Side-chain swaps in a minibinder for the resolvase RecU

A tryptophan, with its broad ring and hydrogen-bonding nitrogen, stands out on one strand of the target, the Holliday junction resolvase RecU from Clostridiaceae. Beside it lies a largely nonpolar surface bordered by charged residues. A minibinder of 63 residues was modelled with its two helices across this site. Every structure and outcome described here was computed, and none was measured.

Target sequence: MAKNQGKRFEEDFKSSMPDYCWAYRLRDSAGTWQGGENTRFTPSNICDFIVLANKNMYLLELKTIEGTSLPFSCIRENQVKELSKIDKSNIKPVFVINFRKRERTYMVAAKKVKEFIDKAERKSIPIAWCKENGIEIEGIKKRTRFRYKLDGVLL

Starting binder sequence: MTKEQLKTLEEIVKDTSFAVSDLSLLVADSKGDKEAYRRLDDALDKLLEVFFTLIEIYHEARN

Predicted complex (target, then binder):
């Protein structure tokens, strides 16, 4: 159930990309060889998608949940740590958090997510915080799937 | 541009985007070494310019 819903969200989100965008899934690295402690890896899957919109490169991590708070256990610690370190103005690491039953979706900078996690007395990111600290992405329900309005959000 | 050339360009654009992503992470990870950081950040600027140029060429060729 959860895997199917996550795949649906990713598919709907990707299919909502404007024609001028480039959106690619971050490729898993293939080790150049295997064996011993000299094995090398290229880091991969730091986020779900690389999207170029105009001259901004977005590093997008997509999360979808049924409830009204995103548990910290759904966020890989290394992922949010590494994404939040990027300090280049035209590279934008963000989380896109979809609250399925509320049919609300927010884009939040990775730095803000990291700051919340570091200061939190709770173990989840509530939808109200996302509303105050992110940018809402409008979703339009079409029969069984969603279309997300990304124009104006991916600048 | 031929259909075959366009497919090759698309693959180059895709691979370049992954390189930009990986270099961005490496730049962020190098902040503790001032000389490495400076050189890698400069390289990232140049790679981004190449990437934007490739995308522009690709979009024009598709239209």
């Amino acid at each position: 159930m959860a895997k199917n819903q996550g795949k649906r969200f990713e598919e709907d989100f990707k299919s909502s990309m404007p024609d001028y965008c480039w959106a690619y899934r971050l490729r898993d690295s293939a080790g150049t060889w295997q064996g011993g402690e000299n094995t090398r890896f290229t880091p991969s899957n730091i986020c779900d998608f690389i999207v170029l919109a105009n001259k901004n490169m977005y590093l997008l991590e997509l999360k979808t949940i049924e409830g009204t708070s995103l548990p910290f256990s759904c966020i890989r610690e290394n992922q949010v740590k590494e994404l939040s370190k990027i300090d280049k103005s035209n590279i934008k690491p963000v989380f896109v958090i979809n609250f399925r039953k509320r049919e609300r979706t927010y884009m939040v900078a990775a730095k803000k997510v990291k700051e919340f996690i570091d200061k939190a007395e709770r173990k989840s990111i509530p939808i109200a915080w996302c509303k105050e600290n992110g940018i809402e992405i409008e979703g339009i329900k079409k029969r069984t799937r969603f279309r997300y309005k990304l124009d104006g959000v991916l600048l | 541009m031929t259909k075959e050339q366009l497919k090759t360009l698309e693959e180059i654009v895709k691979d370049t985007s992954f390189a930009v992503s990986d270099l961005s992470l490496l730049v962020a990870d190098s902040k503790g070494d001032k000389e490495a950081y400076r050189r890698l950040d400069d390289a990232l600027d140049k790679l981004l310019e190449v990437f934007f140029t490739l995308i522009e060429i690709y979009h024009e060729a598709r239209n």

Each trial made one or more swaps in the working design, meaning the best binder so far, and was judged against it. Swaps were carried forward only when they improved the prediction.

The first trial made Leu44Ser in the binder's second helix, where the leucine lay against the target's Lys88 and Ile91. The variant was a poorer predicted binder and was set aside. It could not be placed reliably on the target, so its contacts were unknown. Serine is short and polar, and probably could not replace the leucine's nonpolar contact with the isoleucine and the lysine's carbon chain.

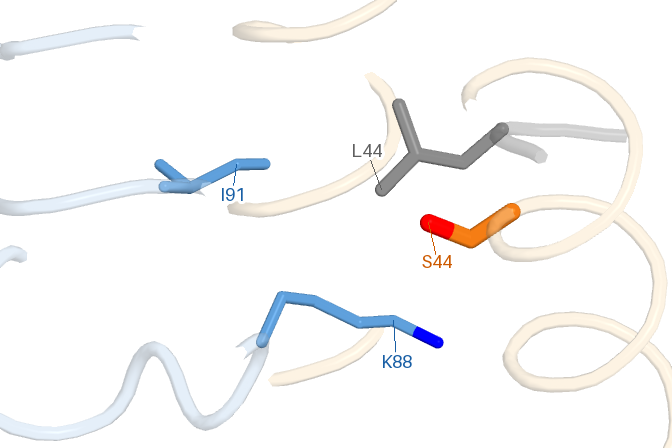
Leu44Ser beside the target's Lys88 and Ile91, with the old side chain in gray, the new one in orange and target residues in blue. In every panel, a dashed line is a polar contact in that particular model; the text follows the consensus of the predictions, so the two can differ.

The second trial combined Val13Met, Phe18Tyr and Ala28Met in the first helix. On the target, the valine touched Trp22, the phenylalanine covered Tyr24, Leu26 and Ile50, and the alanine met Lys85 and Ile86. The result was a poorer predicted binder with an uncertain position, and the swaps were dropped. Each added bulk, so crowding was plausible, but none could be singled out.

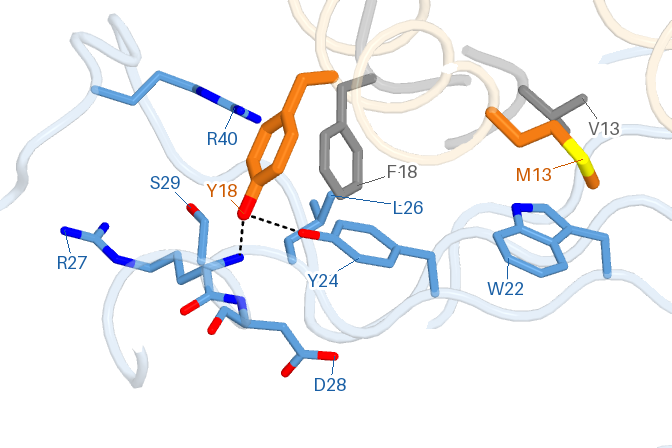
Phe18Tyr and Val13Met, with target residues including Trp22, Tyr24 and Leu26.

In the third trial, Phe51Asn replaced a ring in the second helix that rested on the target's Leu52 and Met57. This was a far better predicted binder and became the working design. The asparagine only grazed those residues, while the binder's Ser17 gained contact with the target's Tyr24. Giving up nonpolar contact usually costs something, so the contacts alone did not explain the gain. Perhaps the bulky ring had kept the helices from settling.

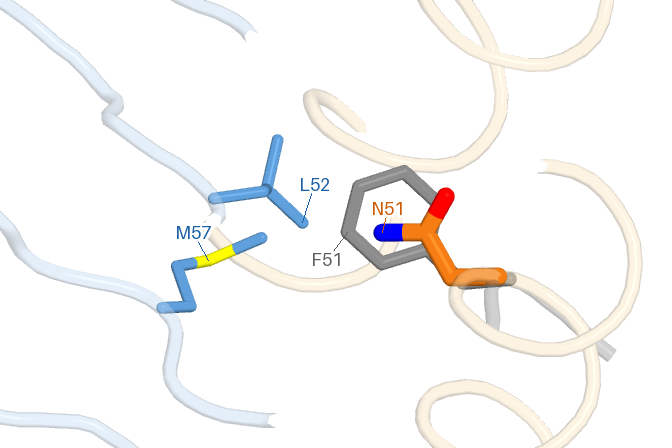
Phe51Asn next to the target's Leu52 and Met57.

The fourth trial brought together Phe18Ala, Asp41Leu and Asp45Gln. The phenylalanine sat on the target's Tyr24, Leu26 and Ile50, and both aspartates, in the second helix, formed salt bridges with its Lys88. A far poorer predicted binder resulted, with no dependable placement, and it was discarded. Losing the aromatic cover, the charge pairing or both could have been responsible.

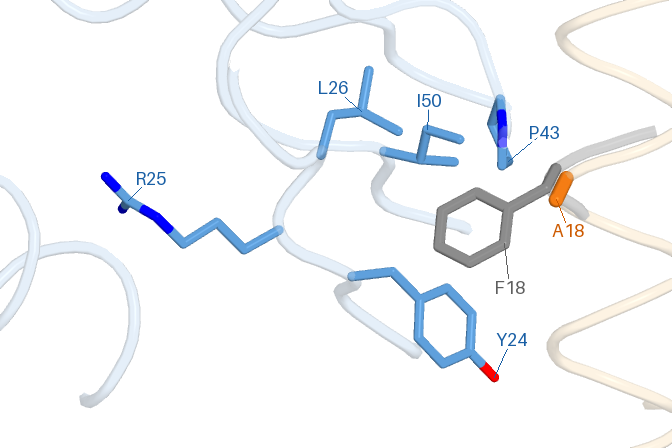
Phe18Ala, laid onto the earlier design's pose, near the target's Tyr24, Leu26, Pro43 and Ile50.

Ser17Tyr, Asp22Gln and Tyr58Phe made up the fifth trial. The serine touched the target's Tyr24, the aspartate hydrogen-bonded to the backbone of its Ser44, and the tyrosine leaned on its Trp22. The variant was a far poorer predicted binder and was not kept. Its contacts could not be trusted, though a large ring in the serine's space or a disturbed backbone bond might have contributed.

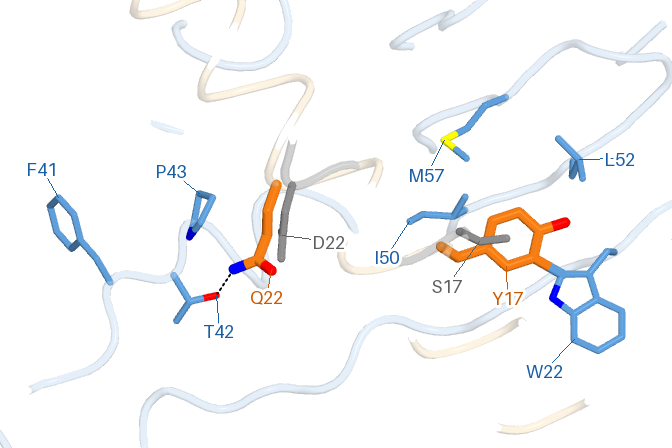
Ser17Tyr and Asp22Gln, with target residues including Trp22, Phe41, Pro43 and Ile50.

The sixth trial tested Glu10Asn, at a first-helix position lying against the target's Trp22. It was about as good a predicted binder as the working design, so the glutamate stayed. The asparagine hydrogen-bonded to Trp22, and the binder's Lys14 and Ser17 also reached that ring, while other contacts came and went. A new hydrogen bond need not bring a net gain, since polar groups give up water to form it.

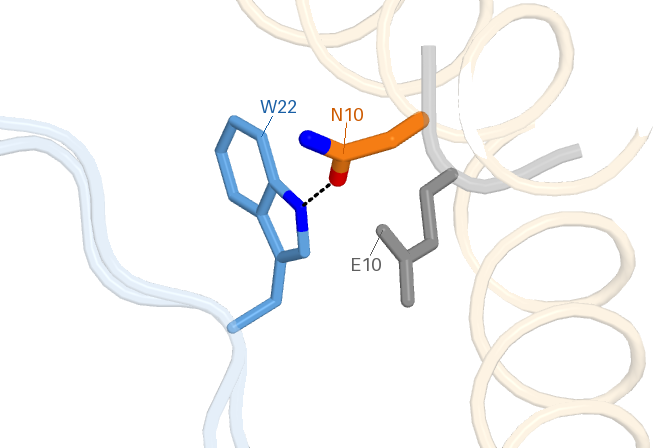
Glu10Asn beside the target's Trp22.

The seventh trial joined Val20Asp, Leu25Gln and Ile55Trp. On the target side, the valine met Met57, the leucine met Ile46 and Ile86, and the isoleucine met Trp22 and Leu52. This made a far poorer predicted binder, without a credible pose, and the working design stood. Putting a charge and an amide against nonpolar residues was a likely cost, although the large tryptophan might also have clashed.

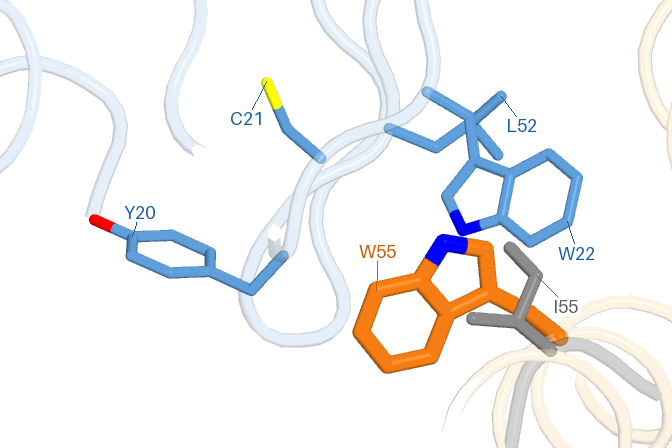
Ile55Trp, laid onto the earlier design's pose, with the target's Tyr20, Cys21, Trp22 and Leu52.

In the eighth trial, the swaps were Ala28Gln, Phe52Asp and Tyr58Val. The alanine touched the target's Lys85 and Ile86, the phenylalanine its Leu52, Lys55 and Asn56, and the tyrosine its Trp22. The combination was a poorer predicted binder and was left behind. Glutamine and valine kept the old partners, but the aspartate only brushed Lys55, and the binder's Asp29 and Lys31 lost their polar links to the target's Lys85. Either loss might have mattered.

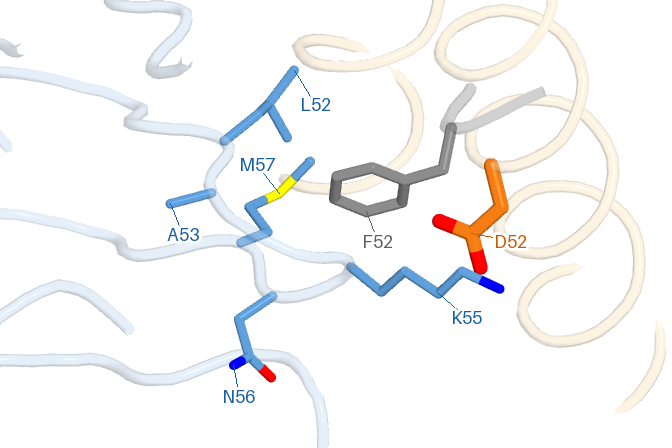
Phe52Asp among target residues including Leu52, Lys55 and Asn56.

The ninth trial made His59Leu near the end of the second helix, where the histidine now only skimmed the target's Asp19, Tyr20 and Trp22. Predicted binding was essentially unchanged, and the swap was not adopted. The leucine made similarly faint contact with the target's Asp19, Tyr20 and Cys21, and the small shifts along the first helix apparently balanced out.

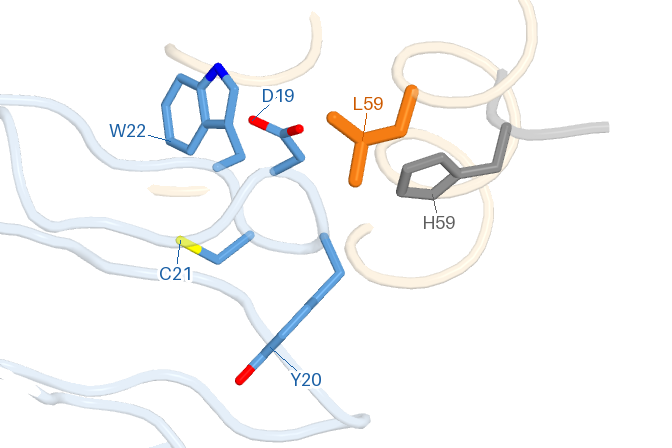
His59Leu near the target's Asp19, Tyr20, Cys21 and Trp22.

Ser21Ile, in the tenth trial, changed a small first-helix residue that touched the target's Ile50. The variant was a far better predicted binder and took over as the working design. The isoleucine reached the target's Pro43 and Leu59 as well as Ile50. Among other shifts, the binder's Glu10 gained a hydrogen bond to the target's Trp22. Most likely, a branched hydrocarbon filled a nonpolar hollow that had suited the serine's hydroxyl poorly.

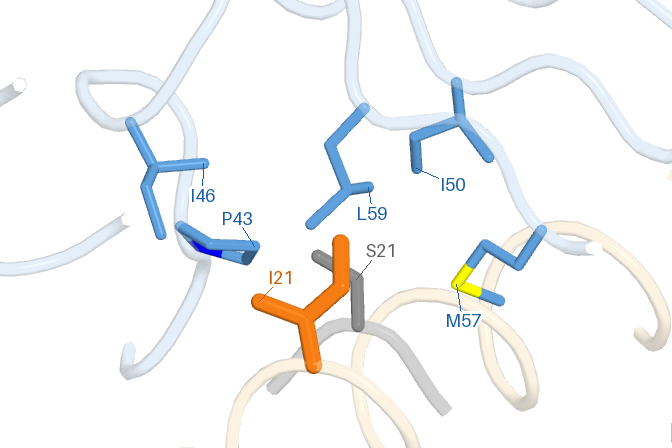
Ser21Ile with the target's Pro43, Ile46, Ile50, Met57 and Leu59.

The eleventh trial combined Val13Ile, Asp22Lys and Lys31Ala. The valine rested on the target's Trp22, the aspartate was just within reach of its Phe41 and Pro43, and the lysine, in the binder's connecting loop, paired with the target's Asp87. The outcome was a poorer predicted binder, which was dropped. The isoleucine stayed on Trp22, but the other new residues found no stable partner, and the binder's Glu10 lost its hydrogen bond. The missing salt bridge was one plausible cause.

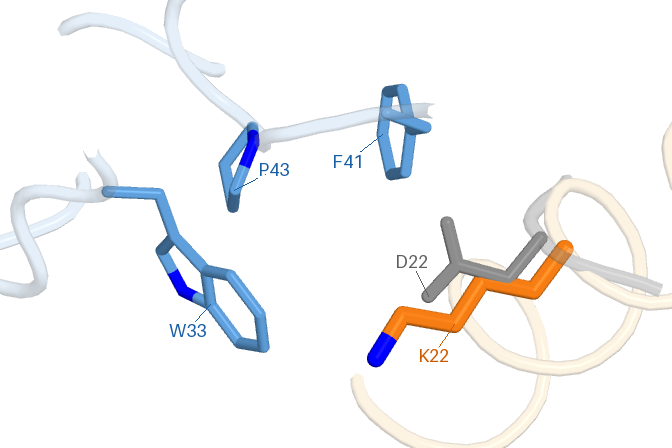
Asp22Lys with the target's Trp33, Phe41 and Pro43.

For the twelfth trial, the swaps were Glu10Ile, Asp29Trp and Phe52Trp. The glutamate hydrogen-bonded to the target's Trp22, the aspartate formed a salt bridge with its Lys85, and the phenylalanine lay along its Lys55 and Asn56. This variant, a poorer predicted binder, was also rejected. The isoleucine still touched Trp22, while the binder's Trp29 met the target's Phe41 and the binder's Trp52 met the target's Ala53, Asn54 and Lys55. The binder's Tyr58 came off Trp22. Added nonpolar bulk seemingly did not repay the lost interactions.

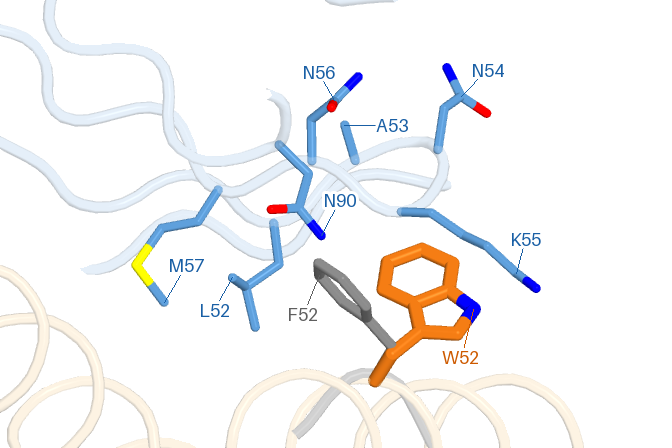
Phe52Trp among target residues including Ala53, Asn54, Lys55 and Asn56.

The thirteenth trial made Lys14Arg in the first helix, where the lysine stretched over the target's Trp22 and Tyr24. The two designs were comparable predicted binders, so the working design was retained. Arginine touched the same rings, suggesting that either long, positive side chain could serve.

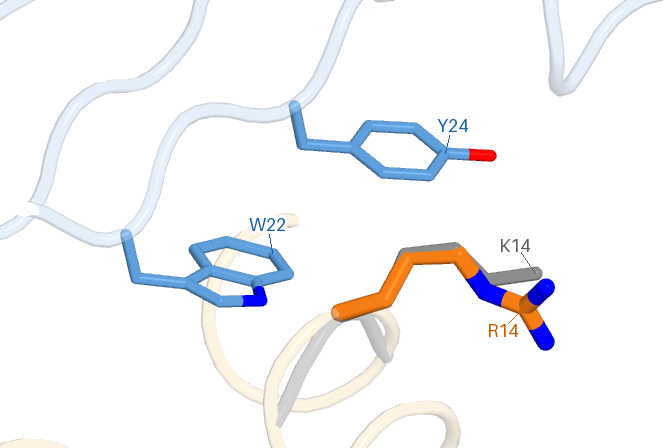
Lys14Arg beside the target's Trp22 and Tyr24.

The fourteenth trial took Asp22Lys alone, replacing the aspartate at the fringe of the target's Phe41 and Pro43. It was neither a better nor a poorer predicted binder, and was not carried forward. The lysine reached the target's Trp33, while the binder's Phe18 lost touch with the target's Thr42. Because this charge reversal was tolerated, the eleventh trial's decline more likely involved Val13Ile or Lys31Ala.

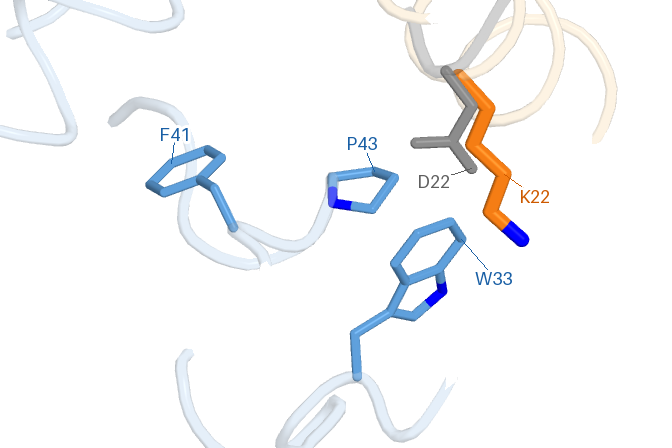
Asp22Lys near the target's Trp33, Phe41 and Pro43.

The fifteenth trial grouped Lys14Arg, Ile55Ser and His59Val. The lysine lay on the target's Trp22 and Tyr24, the isoleucine touched its Trp22 and Leu52, and the histidine hydrogen-bonded to the backbone of its Tyr20. Together they gave a better predicted binder, the new working design. Arginine kept the lysine's partners, serine touched only Leu52, and valine settled against Tyr20 and Trp22. The binder's Arg62 gained hydrogen bonds to the target's backbone at Asp19 and Cys21, and the binder's Phe52 reached the target's Asn90. Since Lys14Arg alone had been neutral, the smaller residues may have let the helix end approach more closely, though their separate roles were untested.

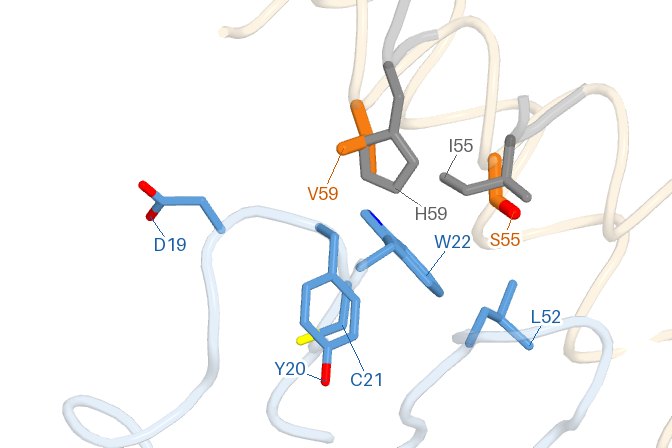
His59Val and Ile55Ser with the target's Asp19, Tyr20, Cys21, Trp22 and Leu52.

In the sixteenth trial, Glu10Ala, Asp41Ile and Asp45Asn replaced the glutamate bonded to the target's Trp22 and the aspartates paired with its Lys88. The variant was a far poorer predicted binder, could not be positioned with confidence, and was discarded. As in the fourth trial, removing both aspartates accompanied a large decline, which pointed to their salt bridges without isolating them.

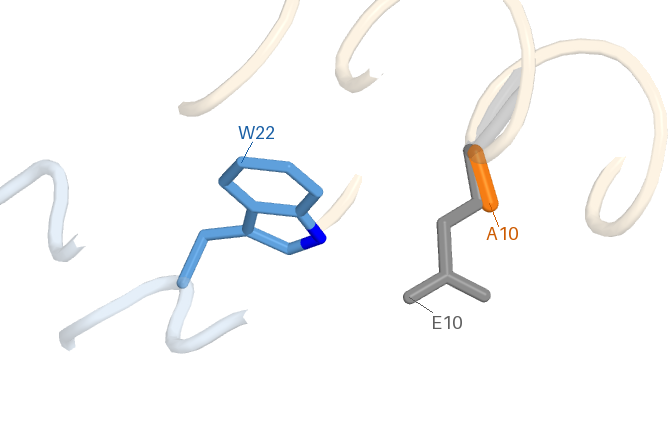
Glu10Ala, laid onto the earlier design's pose, beside the target's Trp22.

The best design overall came from the fifteenth trial and carried Lys14Arg, Ser21Ile, Phe51Asn, Ile55Ser and His59Val. It was a far better predicted binder than the start, with a confidently modelled interface.

Final binder sequence: MTKEQLKTLEEIVRDTSFAVIDLSLLVADSKGDKEAYRRLDDALDKLLEVNFTLSEIYVEARN

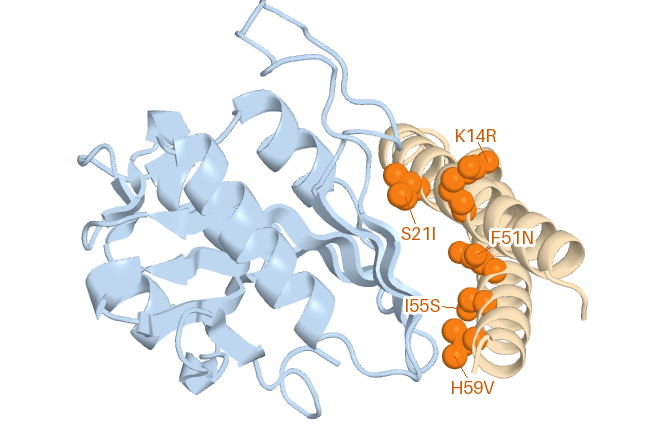
The whole final complex, with the target in pale blue, the binder in pale orange and the side chains that differ from the start as orange spheres.

Against this target, the predictions favor a nonpolar centre with side chains sized to fit. The clearest evidence supports isoleucine at binder position 21, facing the target's Ile46, Ile50 and Leu59, asparagine over phenylalanine at position 51, and leucine over serine at position 44. Combined swaps suggest, less firmly, keeping the binder's Phe18, Val20, Leu25 and Phe52. Around the target's Trp22, the favored binder offers a hydrogen-bonding residue at position 10, lysine or arginine at 14, and packing from Val13 and Tyr58, with compact residues at 55 and 59 and Arg62 reaching the nearby target backbone.

At the rim, the predictions favor complementary charges: the binder's Asp41 and Asp45 for the target's Lys88, Asp29 for its Lys85, and Lys31 for its Asp87. They disfavor combinations that strip away these pairs, put polar groups at binder positions 20 and 25, or introduce large rings at 17 or 55.